The target is S-adenosylmethionine decarboxylase proenzyme from Kyanoviridae.

Target sequence: MGKHYLLDLYGCEFEVLDNLEFLLQLLVDSALLCGATILNKCYHKFEPQGVTIILLLAESHISIHTVPEKGEAYVDVYTCSIVDPEISCLKIIDEIKPSRHNLRLFDR

Starting nanobody, numbered sequentially along the chain: QVQLVESGGGLVQAGGSLRLSCAASGFTLSRYSAAWYRQAPGKEREWVAAILNTGSLAKYADSVKGRFTISRDNAKNTVYLQMNSLKPEDTAVYYCYVGGLDEYWGQGTQVTVSA

Backbone model:
Amino acid sequence: MGKHYLLDLYGCEFEVLDNLEFLLQLLVDSALLCGATILNKCYHKFEPQGVTIILLLAESHISIHTVPEKGEAYVDVYTCSIVDPEISCLKIIDEIKPSRHNLRLFDR
Amino acid sequence: QVQLVESGGGLVQAGGSLRLSCAASGFTLSRYSAAWYRQAPGKEREWVAAILNTGSLAKYADSVKGRFTISRDNAKNTVYLQMNSLKPEDTAVYYCYVGGLDEYWGQGTQVTVSA
């Protein structure tokens, strides 16, 4: 019943991928735009670089892990009930502006 | 003290209109995206509409699209939900939500739409 989107981002700017506040607001905005209910947030800014964010949703989760030194980020969007989680993925792509991405969908 | 306060709910006949307000105090609303949720008796809370902190983009649940409009007035530190063409199915407690690094919920305002 659930859908799991795996979004891999490449060729991203270091400063974008190392910016906790920007990424957290982006994930919150993405969740709100696709109709999710946010229950909790967990995040960490790593030394010397890197950001991990997990949003717990009533419908499941959205997460991002960044590797700023490689220009890479890895996003999970899993939901049982969100009408269109692809909207979240498209918003993330538009705001992070990778040079290329890979998006895979799995039914679960 | 930091809080969100909803107002503007009430009883209205089907086909009528109401405007809900969500006023923020103790923090600057323009830094946050906002959303409205509603919860009918015996049902789970459902998302109704959301608007970005900039006001540049708003999205709506299919059940309210074309009838409801979310907006914000950052000078008044307030978010609105204009509800037109109300139906009995819109009867619920409506909650305002603001999200970002911090998050806040209002206490809710009752909307009742009579047939």
């Amino acid at each position: 019943m659930g859908k799991h989107y795996l979004l891999d981002l490449y060729g991203c700017e270091f400063e974008v991928l190392d910016n906790l506040e920007f990424l957290l607001q982006l994930l919150v905005d993405s969740a709100l735009l696709c109709g999710a209910t946010i229950l909790n947030k967990c995040y960490h800014k790593f030394e010397p670089q890197g950001v991990t964010i997990i949003l717990l949703l009533a419908e499941s989760h959205i997460s991002i892990h960044t590797v700023p030194e490689k220009g890479e980020a890895y996003v999970d969007v899993y939901t049982c009930s969100i009408v269109d989680p692809e909207i979240s993925c498209l918003k993330i792509i538009d705001e992070i502006k990778p040079s290329r991405h890979n998006l895979r969908l799995f039914d679960r | 003290q930091v809080q969100l306060v909803e107002s503007g709910g009430g009883l209205v006949q089907a086909g009528g209109s109401l405007r809900l307000s969500c006023a923020a105090s103790g923090f600057t609303l323009s830094r946050y995206s906002a959303a409205w949720y509603r919860q009918a008796p015996g049902k789970e809370r459902e998302w109704v509409a959301a608007i970005l902190n900039t006001g540049s983009l708003a999205k709506y649940a299919d059940s309210v699209k074309g009838r409801f409009t979310i907006s914000r007035d950052n000078a008044k530190n307030t978010v609105y939900l204009q509800m037109n063409s109300l139906k009995p199915e819109d009867t619920a407690v409506y909650y305002c939500y603001v999200g970002g690094l911090d998050e806040y919920w209002g206490q809710g305002t009752q909307v009742t739409v009579s047939a």

Every structure and every shift in binding described here comes from computation, not measurement.

Problem: The binder's CDR1 residues Ser33 and Ala35 respectively hydrogen-bond to target Asp29 and graze target Leu32. Does p.Ser33Pro + p.Ala35Ser damage binding?

Solution: It does; predicted binding suffers badly, and the starting design remains our template. No reliable pose emerges. Proline removes a hydroxyl and a backbone NH, which may disrupt the Asp29 contact, though either change could be responsible.

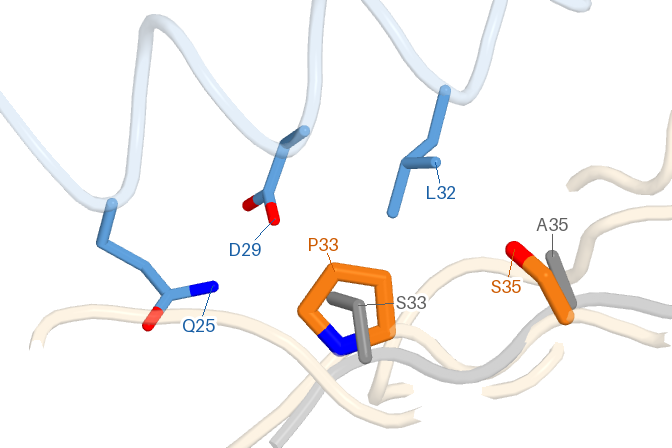
p.Ser33Pro + p.Ala35Ser near target Gln25, Asp29 and Leu32, with old side chains gray, new ones orange and target residues blue. In every panel, a dashed line is a polar contact in that particular model; the discussion ignores those that don't recur across predictions.

Problem: Binder Ser33 bonds to target Asp29, while Leu101 in CDR3 rests on target Glu21 and Leu24 and makes a backbone hydrogen bond to Lys41. Does p.Ser33Ala + p.Leu101Phe leave binding unchanged?

Solution: No, predicted binding goes up, and this becomes the template. Ala33 sits against Asp29 and bonds to it through the backbone, while binder Tyr32 gains contact with target Gln25. Phe101 loses the Lys41 bond but adds target Leu20 and Tyr43, so its ring probably covers this largely hydrophobic patch better. This round cannot separate the two changes.

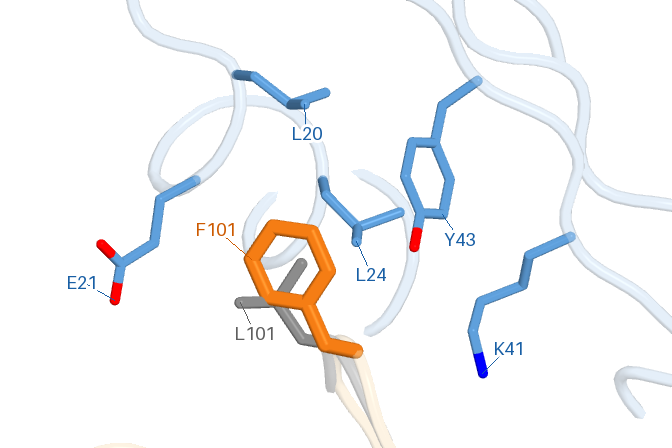
p.Leu101Phe with target Leu20, Glu21, Leu24, Lys41 and Tyr43.

Problem: Gly99 in CDR3 hydrogen-bonds to target Gln25 through its backbone. Real talk, is p.Gly99Arg bad news for binding?

Solution: Yes, modelled binding suffers, so glycine stays. Arg99 keeps the bond and reaches target Val28 and Ile38, but brings a positive charge close to target Lys41, making repulsion a likely cost. The backbone bond to Lys41 shifts from binder Gly100 to Phe101, and contacts with target Val83 and Ile87 disappear.

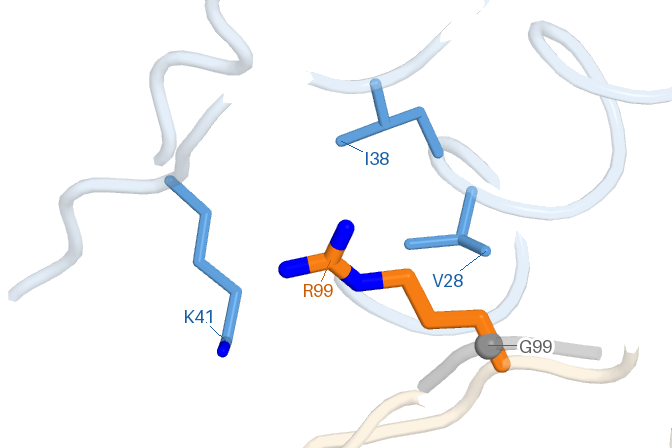
p.Gly99Arg with target Val28, Ile38 and Lys41.

Problem: In CDR3, Tyr97 leans on target Leu32, and Phe101 covers the target patch around Leu24 and Tyr43. Is binding enhanced by p.Tyr97Gly + p.Phe101Tyr?

Solution: No, it is predicted to be greatly diminished, and the template stands. Without a dependable pose, we can only infer that glycine leaves a hole beside Leu32, or that the added hydroxyl suits the patch poorly.

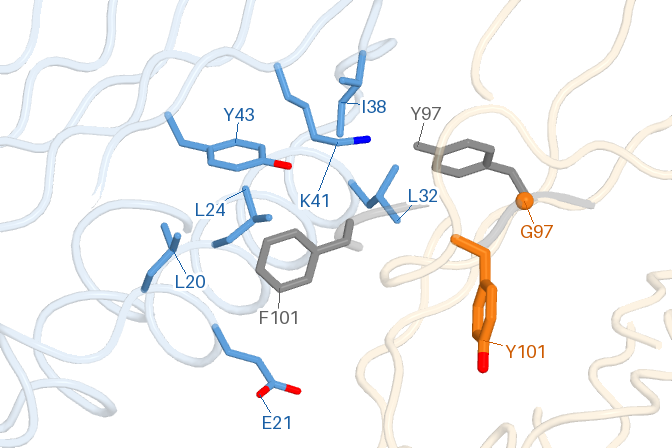
p.Tyr97Gly + p.Phe101Tyr laid onto the earlier design's pose, near target Leu24, Leu32 and Tyr43.

Problem: Binder Ala33 nestles against target Asp29, and Phe101 spans target Leu20, Glu21, Leu24 and Tyr43. Does p.Ala33Arg + p.Phe101Ile harm binding?

Solution: It does; computed binding falls steeply, and neither change is kept. The binder cannot be placed with confidence. Arginine looks like a partner for Asp29 but may be too large here, and isoleucine lacks the ring's broad face.

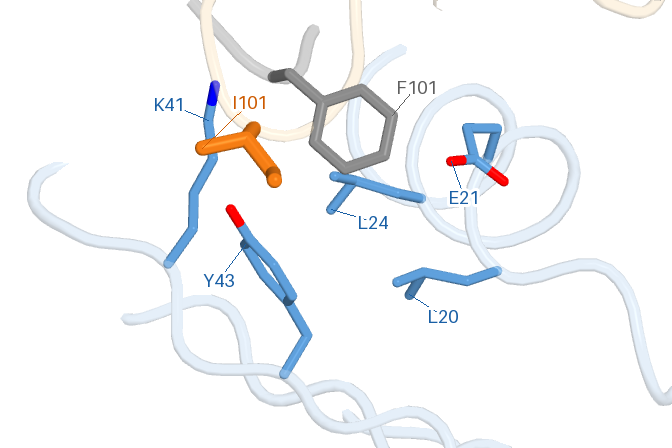
p.Phe101Ile with target Leu20, Glu21, Leu24, Lys41 and Tyr43.

Problem: Binder Ala33 meets target Asp29, while Lys59 in CDR2 lies against target Leu33 and Ile87. Does p.Ala33Asn + p.Lys59Ile leave binding unchanged?

Solution: No, predicted binding goes far down, so the template holds. There is no trustworthy pose to explain it. Crowding at binder position 33 is plausible, but replacing Lys59 could also matter.

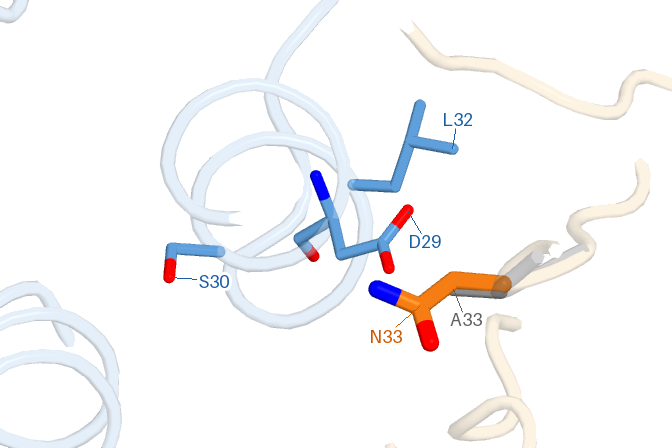
p.Ala33Asn laid onto the earlier design's pose, near target Asp29, Ser30 and Leu32.

Problem: Binder Ala33 both touches target Asp29 and bonds to it through the backbone. Is p.Ala33Ile alone bad news?

Solution: Yes, predicted binding suffers heavily, and alanine stays. Ile33 still touches Asp29, but the hydrogen bond is gone. Binder Leu52 also loses target Lys91, while binder Glu103 settles against target Lys41. A bulky, branched side chain probably holds the CDR1 backbone away from the target helix.

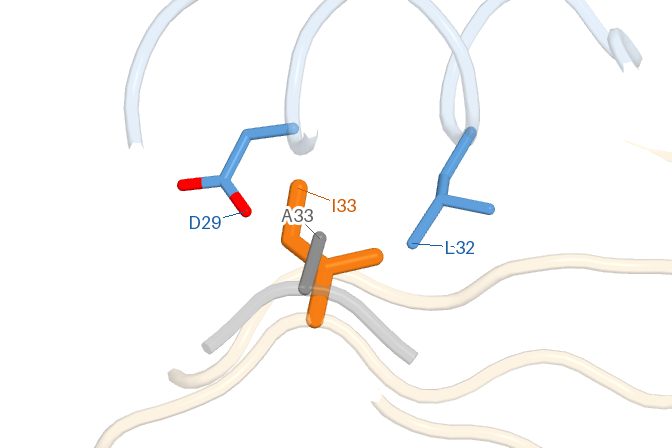
p.Ala33Ile with target Asp29 and Leu32.

Problem: Binder Tyr97 contacts target Leu32, and Phe101 fills the target's Leu24 patch. Does p.Tyr97Phe + p.Phe101Leu enhance binding?

Solution: No, modelled binding is diminished, and both changes are dropped. Phe97 still meets Leu32. Leu101 regains the backbone bond to target Lys41 but gives up Leu20 and Tyr43. That reduced coverage may be the cost, although the lost tyrosine hydroxyl could contribute.

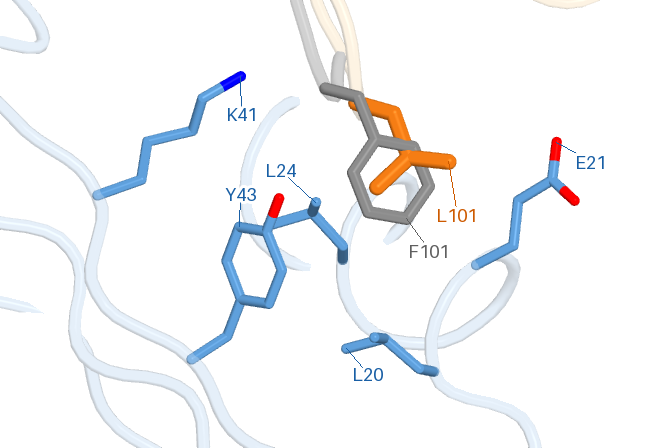
p.Phe101Leu with target Leu20, Glu21, Leu24, Lys41 and Tyr43.

Problem: In CDR3, the Gly99 backbone bonds to target Gln25, and Glu103 forms a salt bridge with target Lys41. Does p.Gly99Arg + p.Glu103Asp damage binding?

Solution: It does; predicted binding drops sharply, leaving the template in place. No convincing pose is found. Arg99 was already unfavorable alone, so repulsion from Lys41 is again a suspect.

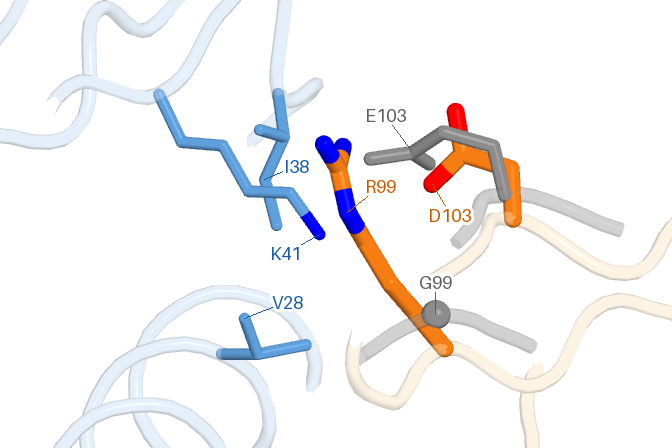
p.Gly99Arg + p.Glu103Asp with target Val28, Ile38 and Lys41.

Problem: Binder Phe101 covers target Leu20, Glu21, Leu24 and Tyr43, while Glu103 pairs with target Lys41. Does p.Phe101Leu + p.Glu103Asp leave binding unchanged?

Solution: Yes, predicted binding is about the same, and the template is retained. Leu101 reaches only Leu24 and Tyr43, while Asp103 preserves the salt bridge. Both changes could be neutral, or a loss at one position could mask a gain at the other.

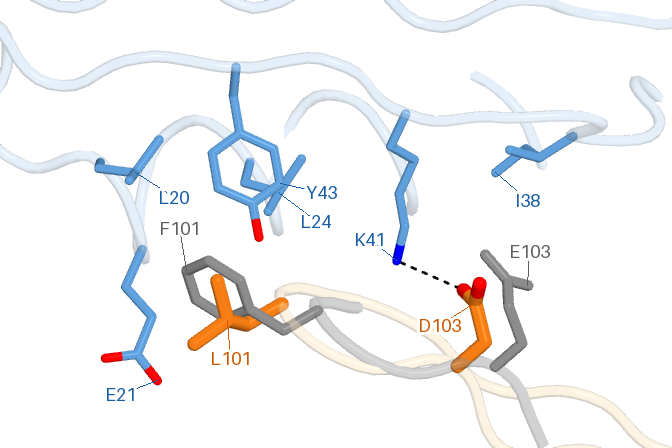
p.Phe101Leu + p.Glu103Asp near target Leu24, Lys41 and Tyr43.

Problem: Binder Glu103 makes the salt bridge to target Lys41. Honestly, is p.Glu103Asp by itself bad news?

Solution: No, good news: predicted binding rises, and Asp103 joins the template. The same bridge persists, so the contacts alone don't explain the gain. A shorter acid may sacrifice less flexibility when it pairs with lysine. The result also suggests that Leu101 cancelled this benefit in the previous round.

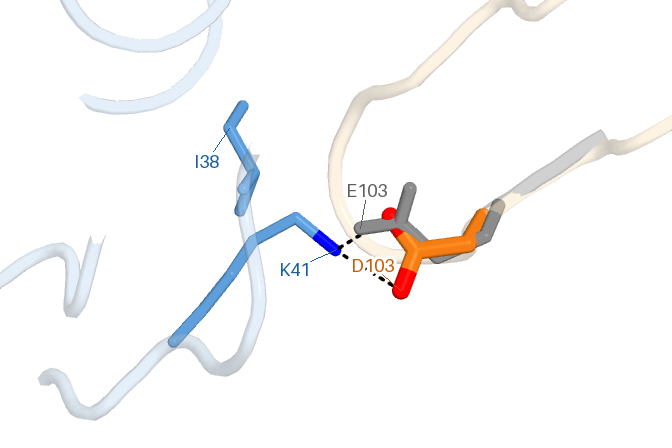
p.Glu103Asp with target Ile38 and Lys41.

Problem: Binder Tyr97 presses on target Leu32, and the Gly99 backbone bonds to target Gln25. Is binding enhanced by p.Tyr97Asn + p.Gly99Pro?

Solution: No, computed binding is much diminished, and the pair is discarded. Pro99 keeps the bond and touches target Val28 and Leu32, but Asn97 hardly reaches Leu32, and binder framework residue Tyr37 loses target Thr37. Removing the aromatic ring or stiffening the loop could outweigh proline's new contacts.

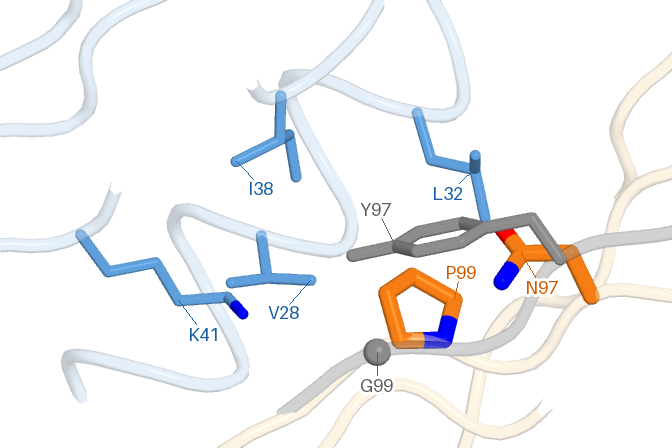
p.Tyr97Asn + p.Gly99Pro with target Val28, Leu32, Ile38 and Lys41.

Problem: Ala50 in CDR2 sits against target Leu32, and binder Asp103 pairs with target Lys41. Does p.Ala50Leu + p.Asp103Met hurt binding?

Solution: It does; binding is predicted to suffer severely, so neither is kept. The pose is too uncertain to read. Methionine cannot form a salt bridge, and leucine may overfill the space beside Leu32.

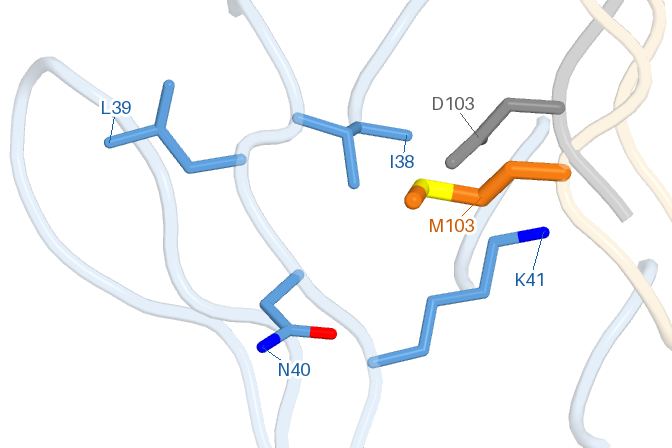
p.Asp103Met with target Ile38, Leu39, Asn40 and Lys41.

Problem: Binder Tyr97 contacts target Leu32, and Gly100 in CDR3 makes a backbone hydrogen bond to target Lys41. Does p.Tyr97Glu + p.Gly100Ser leave binding unchanged?

Solution: No, predicted binding plunges, and the template stays. No reliable complex emerges. A charge against hydrophobic Leu32 is probably costly, and serine may disfavor a backbone shape that glycine allows.

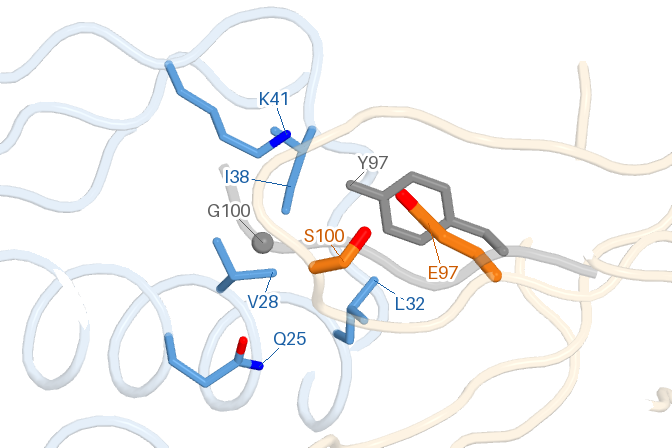
p.Tyr97Glu + p.Gly100Ser near target Gln25, Leu32 and Lys41.

Problem: Binder Lys59 lies along target Leu33 and Ile87, while Phe101 occupies the target's Leu24 patch. Is p.Lys59Leu + p.Phe101Gln bad news?

Solution: Yes, modelled binding suffers, and the changes are left behind. Leu59 keeps both neighbors, though binder Leu57 loses target Leu33. Gln101 touches Leu24 and hydrogen-bonds to target Tyr43 but lets go of Leu20 and Glu21. A polar bond may be poor compensation for the ring's packing.

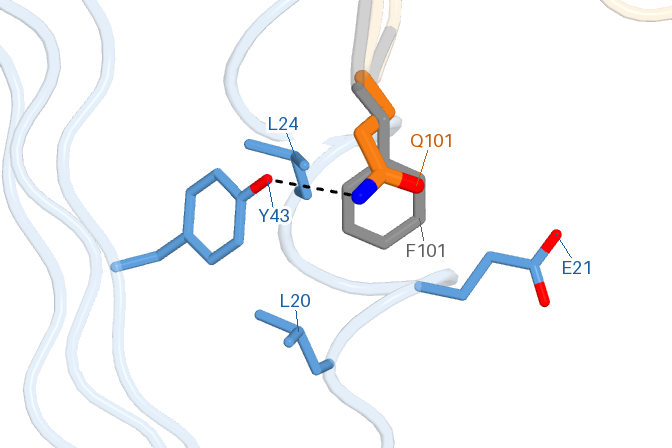
p.Phe101Gln with target Leu20, Glu21, Leu24 and Tyr43.

Problem: Leu52 in CDR2 touches target Leu33 and Lys91, and binder Gly99 bonds to target Gln25. Is binding enhanced by p.Leu52Val + p.Gly99Asp?

Solution: No, predicted binding is essentially unaltered, and the template holds. Val52 retains only Leu33, which binder Leu57 releases. Asp99 keeps the backbone bond, touches target Val28 and bridges to target Lys41, while binder Asp103 loses its own bridge. Position 99 can evidently accept a side chain, but this acid seems merely to take over another's partner.

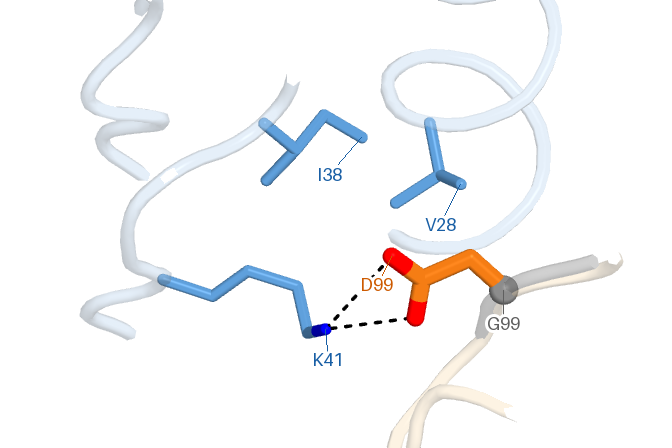
p.Gly99Asp with target Val28, Ile38 and Lys41.

Problem: Ala34 in CDR1 has no lasting contact with the target, while binder Leu52 meets target Leu33 and Lys91. Does p.Ala34Val + p.Leu52Ser damage binding?

Solution: It doesn't; predicted binding improves, and both changes enter the template. Val34 still makes no steady contact, and Ser52 keeps Leu33 but not Lys91. Target Leu33 now meets binder Ala50 and loses Leu57. The smaller serine might let the helix settle differently, or valine might support the nanobody's fold, but neither effect is isolated.

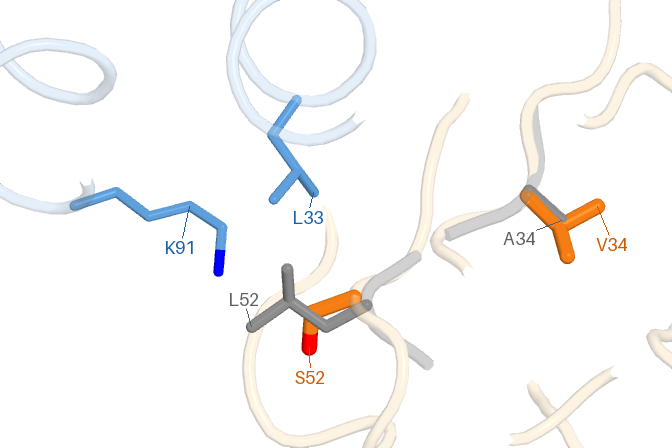
p.Ala34Val + p.Leu52Ser with target Leu33 and Lys91.

Problem: The binder's Gly100 backbone bonds to target Lys41, and neighboring Phe101 covers the target's Leu24 patch. Does p.Gly100Tyr + p.Phe101Ala leave binding unchanged?

Solution: No, computed binding goes down sharply, and the template is kept. Tyr100 preserves the bond and rests on target Gln25, while Ala101 only brushes target Leu24, Lys41 and Tyr43. A ring next door apparently cannot replace the one over the patch.

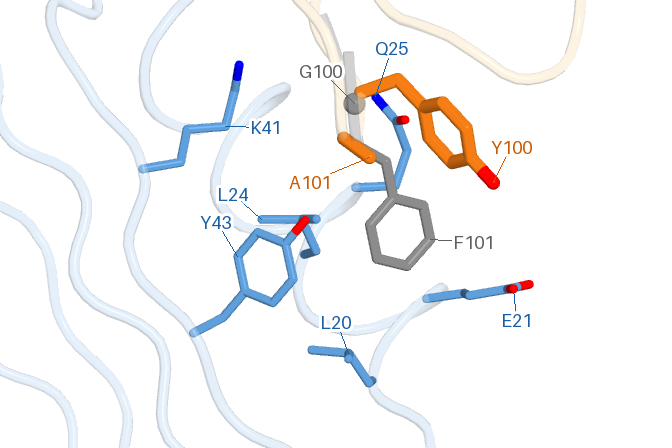
p.Gly100Tyr + p.Phe101Ala near target Leu24, Gln25, Lys41 and Tyr43.

Problem: Binder Gly99 bonds to target Gln25, and Phe101 contacts target Leu20, Glu21, Leu24 and Tyr43. Does p.Gly99Lys + p.Phe101Tyr spell bad news?

Solution: Yes, predicted binding suffers greatly, and neither change survives. Lys99 keeps the bond and touches target Val28, Ile38 and the like-charged Lys41, while Tyr101 leaves the patch and merely grazes Lys41. Binder Asn53 and Lys59 pick up target Lys91 and Leu33 respectively, but binder Ala35 loses target Leu32, and Tyr37 loses target Ala36 and Thr37. Repulsion, the extra hydroxyl or both may be shifting the whole binder.

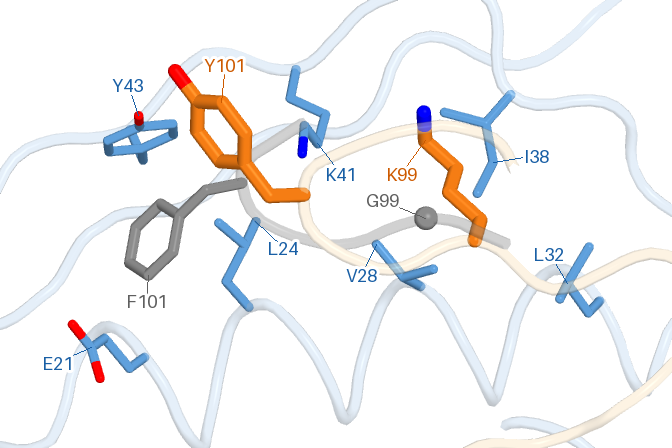
p.Gly99Lys + p.Phe101Tyr near target Leu24, Val28, Ile38, Lys41 and Tyr43.

The best design overall carries p.Ser33Ala + p.Ala34Val + p.Leu52Ser + p.Leu101Phe + p.Glu103Asp. It is predicted to bind far better than the starting nanobody, and its interface is modelled with confidence.

Final sequence: QVQLVESGGGLVQAGGSLRLSCAASGFTLSRYAVAWYRQAPGKEREWVAAISNTGSLAKYADSVKGRFTISRDNAKNTVYLQMNSLKPEDTAVYYCYVGGFDDYWGQGTQVTVSA

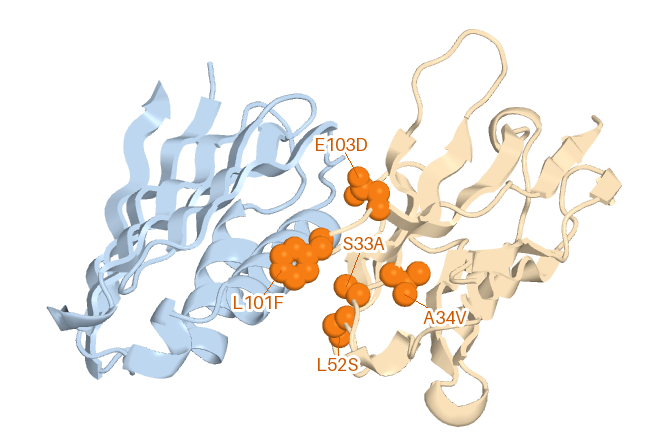
The final complex, with the target pale blue, the binder pale orange and side chains that differ from the start as orange spheres.

So what does this target want? The predictions favor a binder that covers two largely hydrophobic areas. On the patch formed by target Leu20, Glu21, Leu24 and Tyr43, phenylalanine does best at binder position 101. Around target Leu32 and Leu33, the favored arrangement combines the binder's aromatic Tyr97 with small Ala35, Ala50 and Ser52, the last adopted together with Val34. The framework contributes too, with Tyr37 and Trp47 hydrogen-bonding to the target backbone at Ala36 and Leu32, though neither binder residue was varied.

For polar contacts, the predictions favor a small residue at binder position 33, where alanine lets the backbone reach target Asp29, and an acid at 103, preferably aspartate, facing target Lys41. Glycines at binder positions 99 and 100 suffice for the backbone bonds to target Gln25 and Lys41.

The clearest things to avoid are bulk at binder position 33 and positive charge at 99, each of which lowers predicted binding in a single change. Replacing Tyr97 or Phe101 also looks unfavorable, although that evidence comes from paired changes. An extra acid near target Lys41 shows no predicted benefit in the one pairing tried, perhaps because Asp103 already does that job.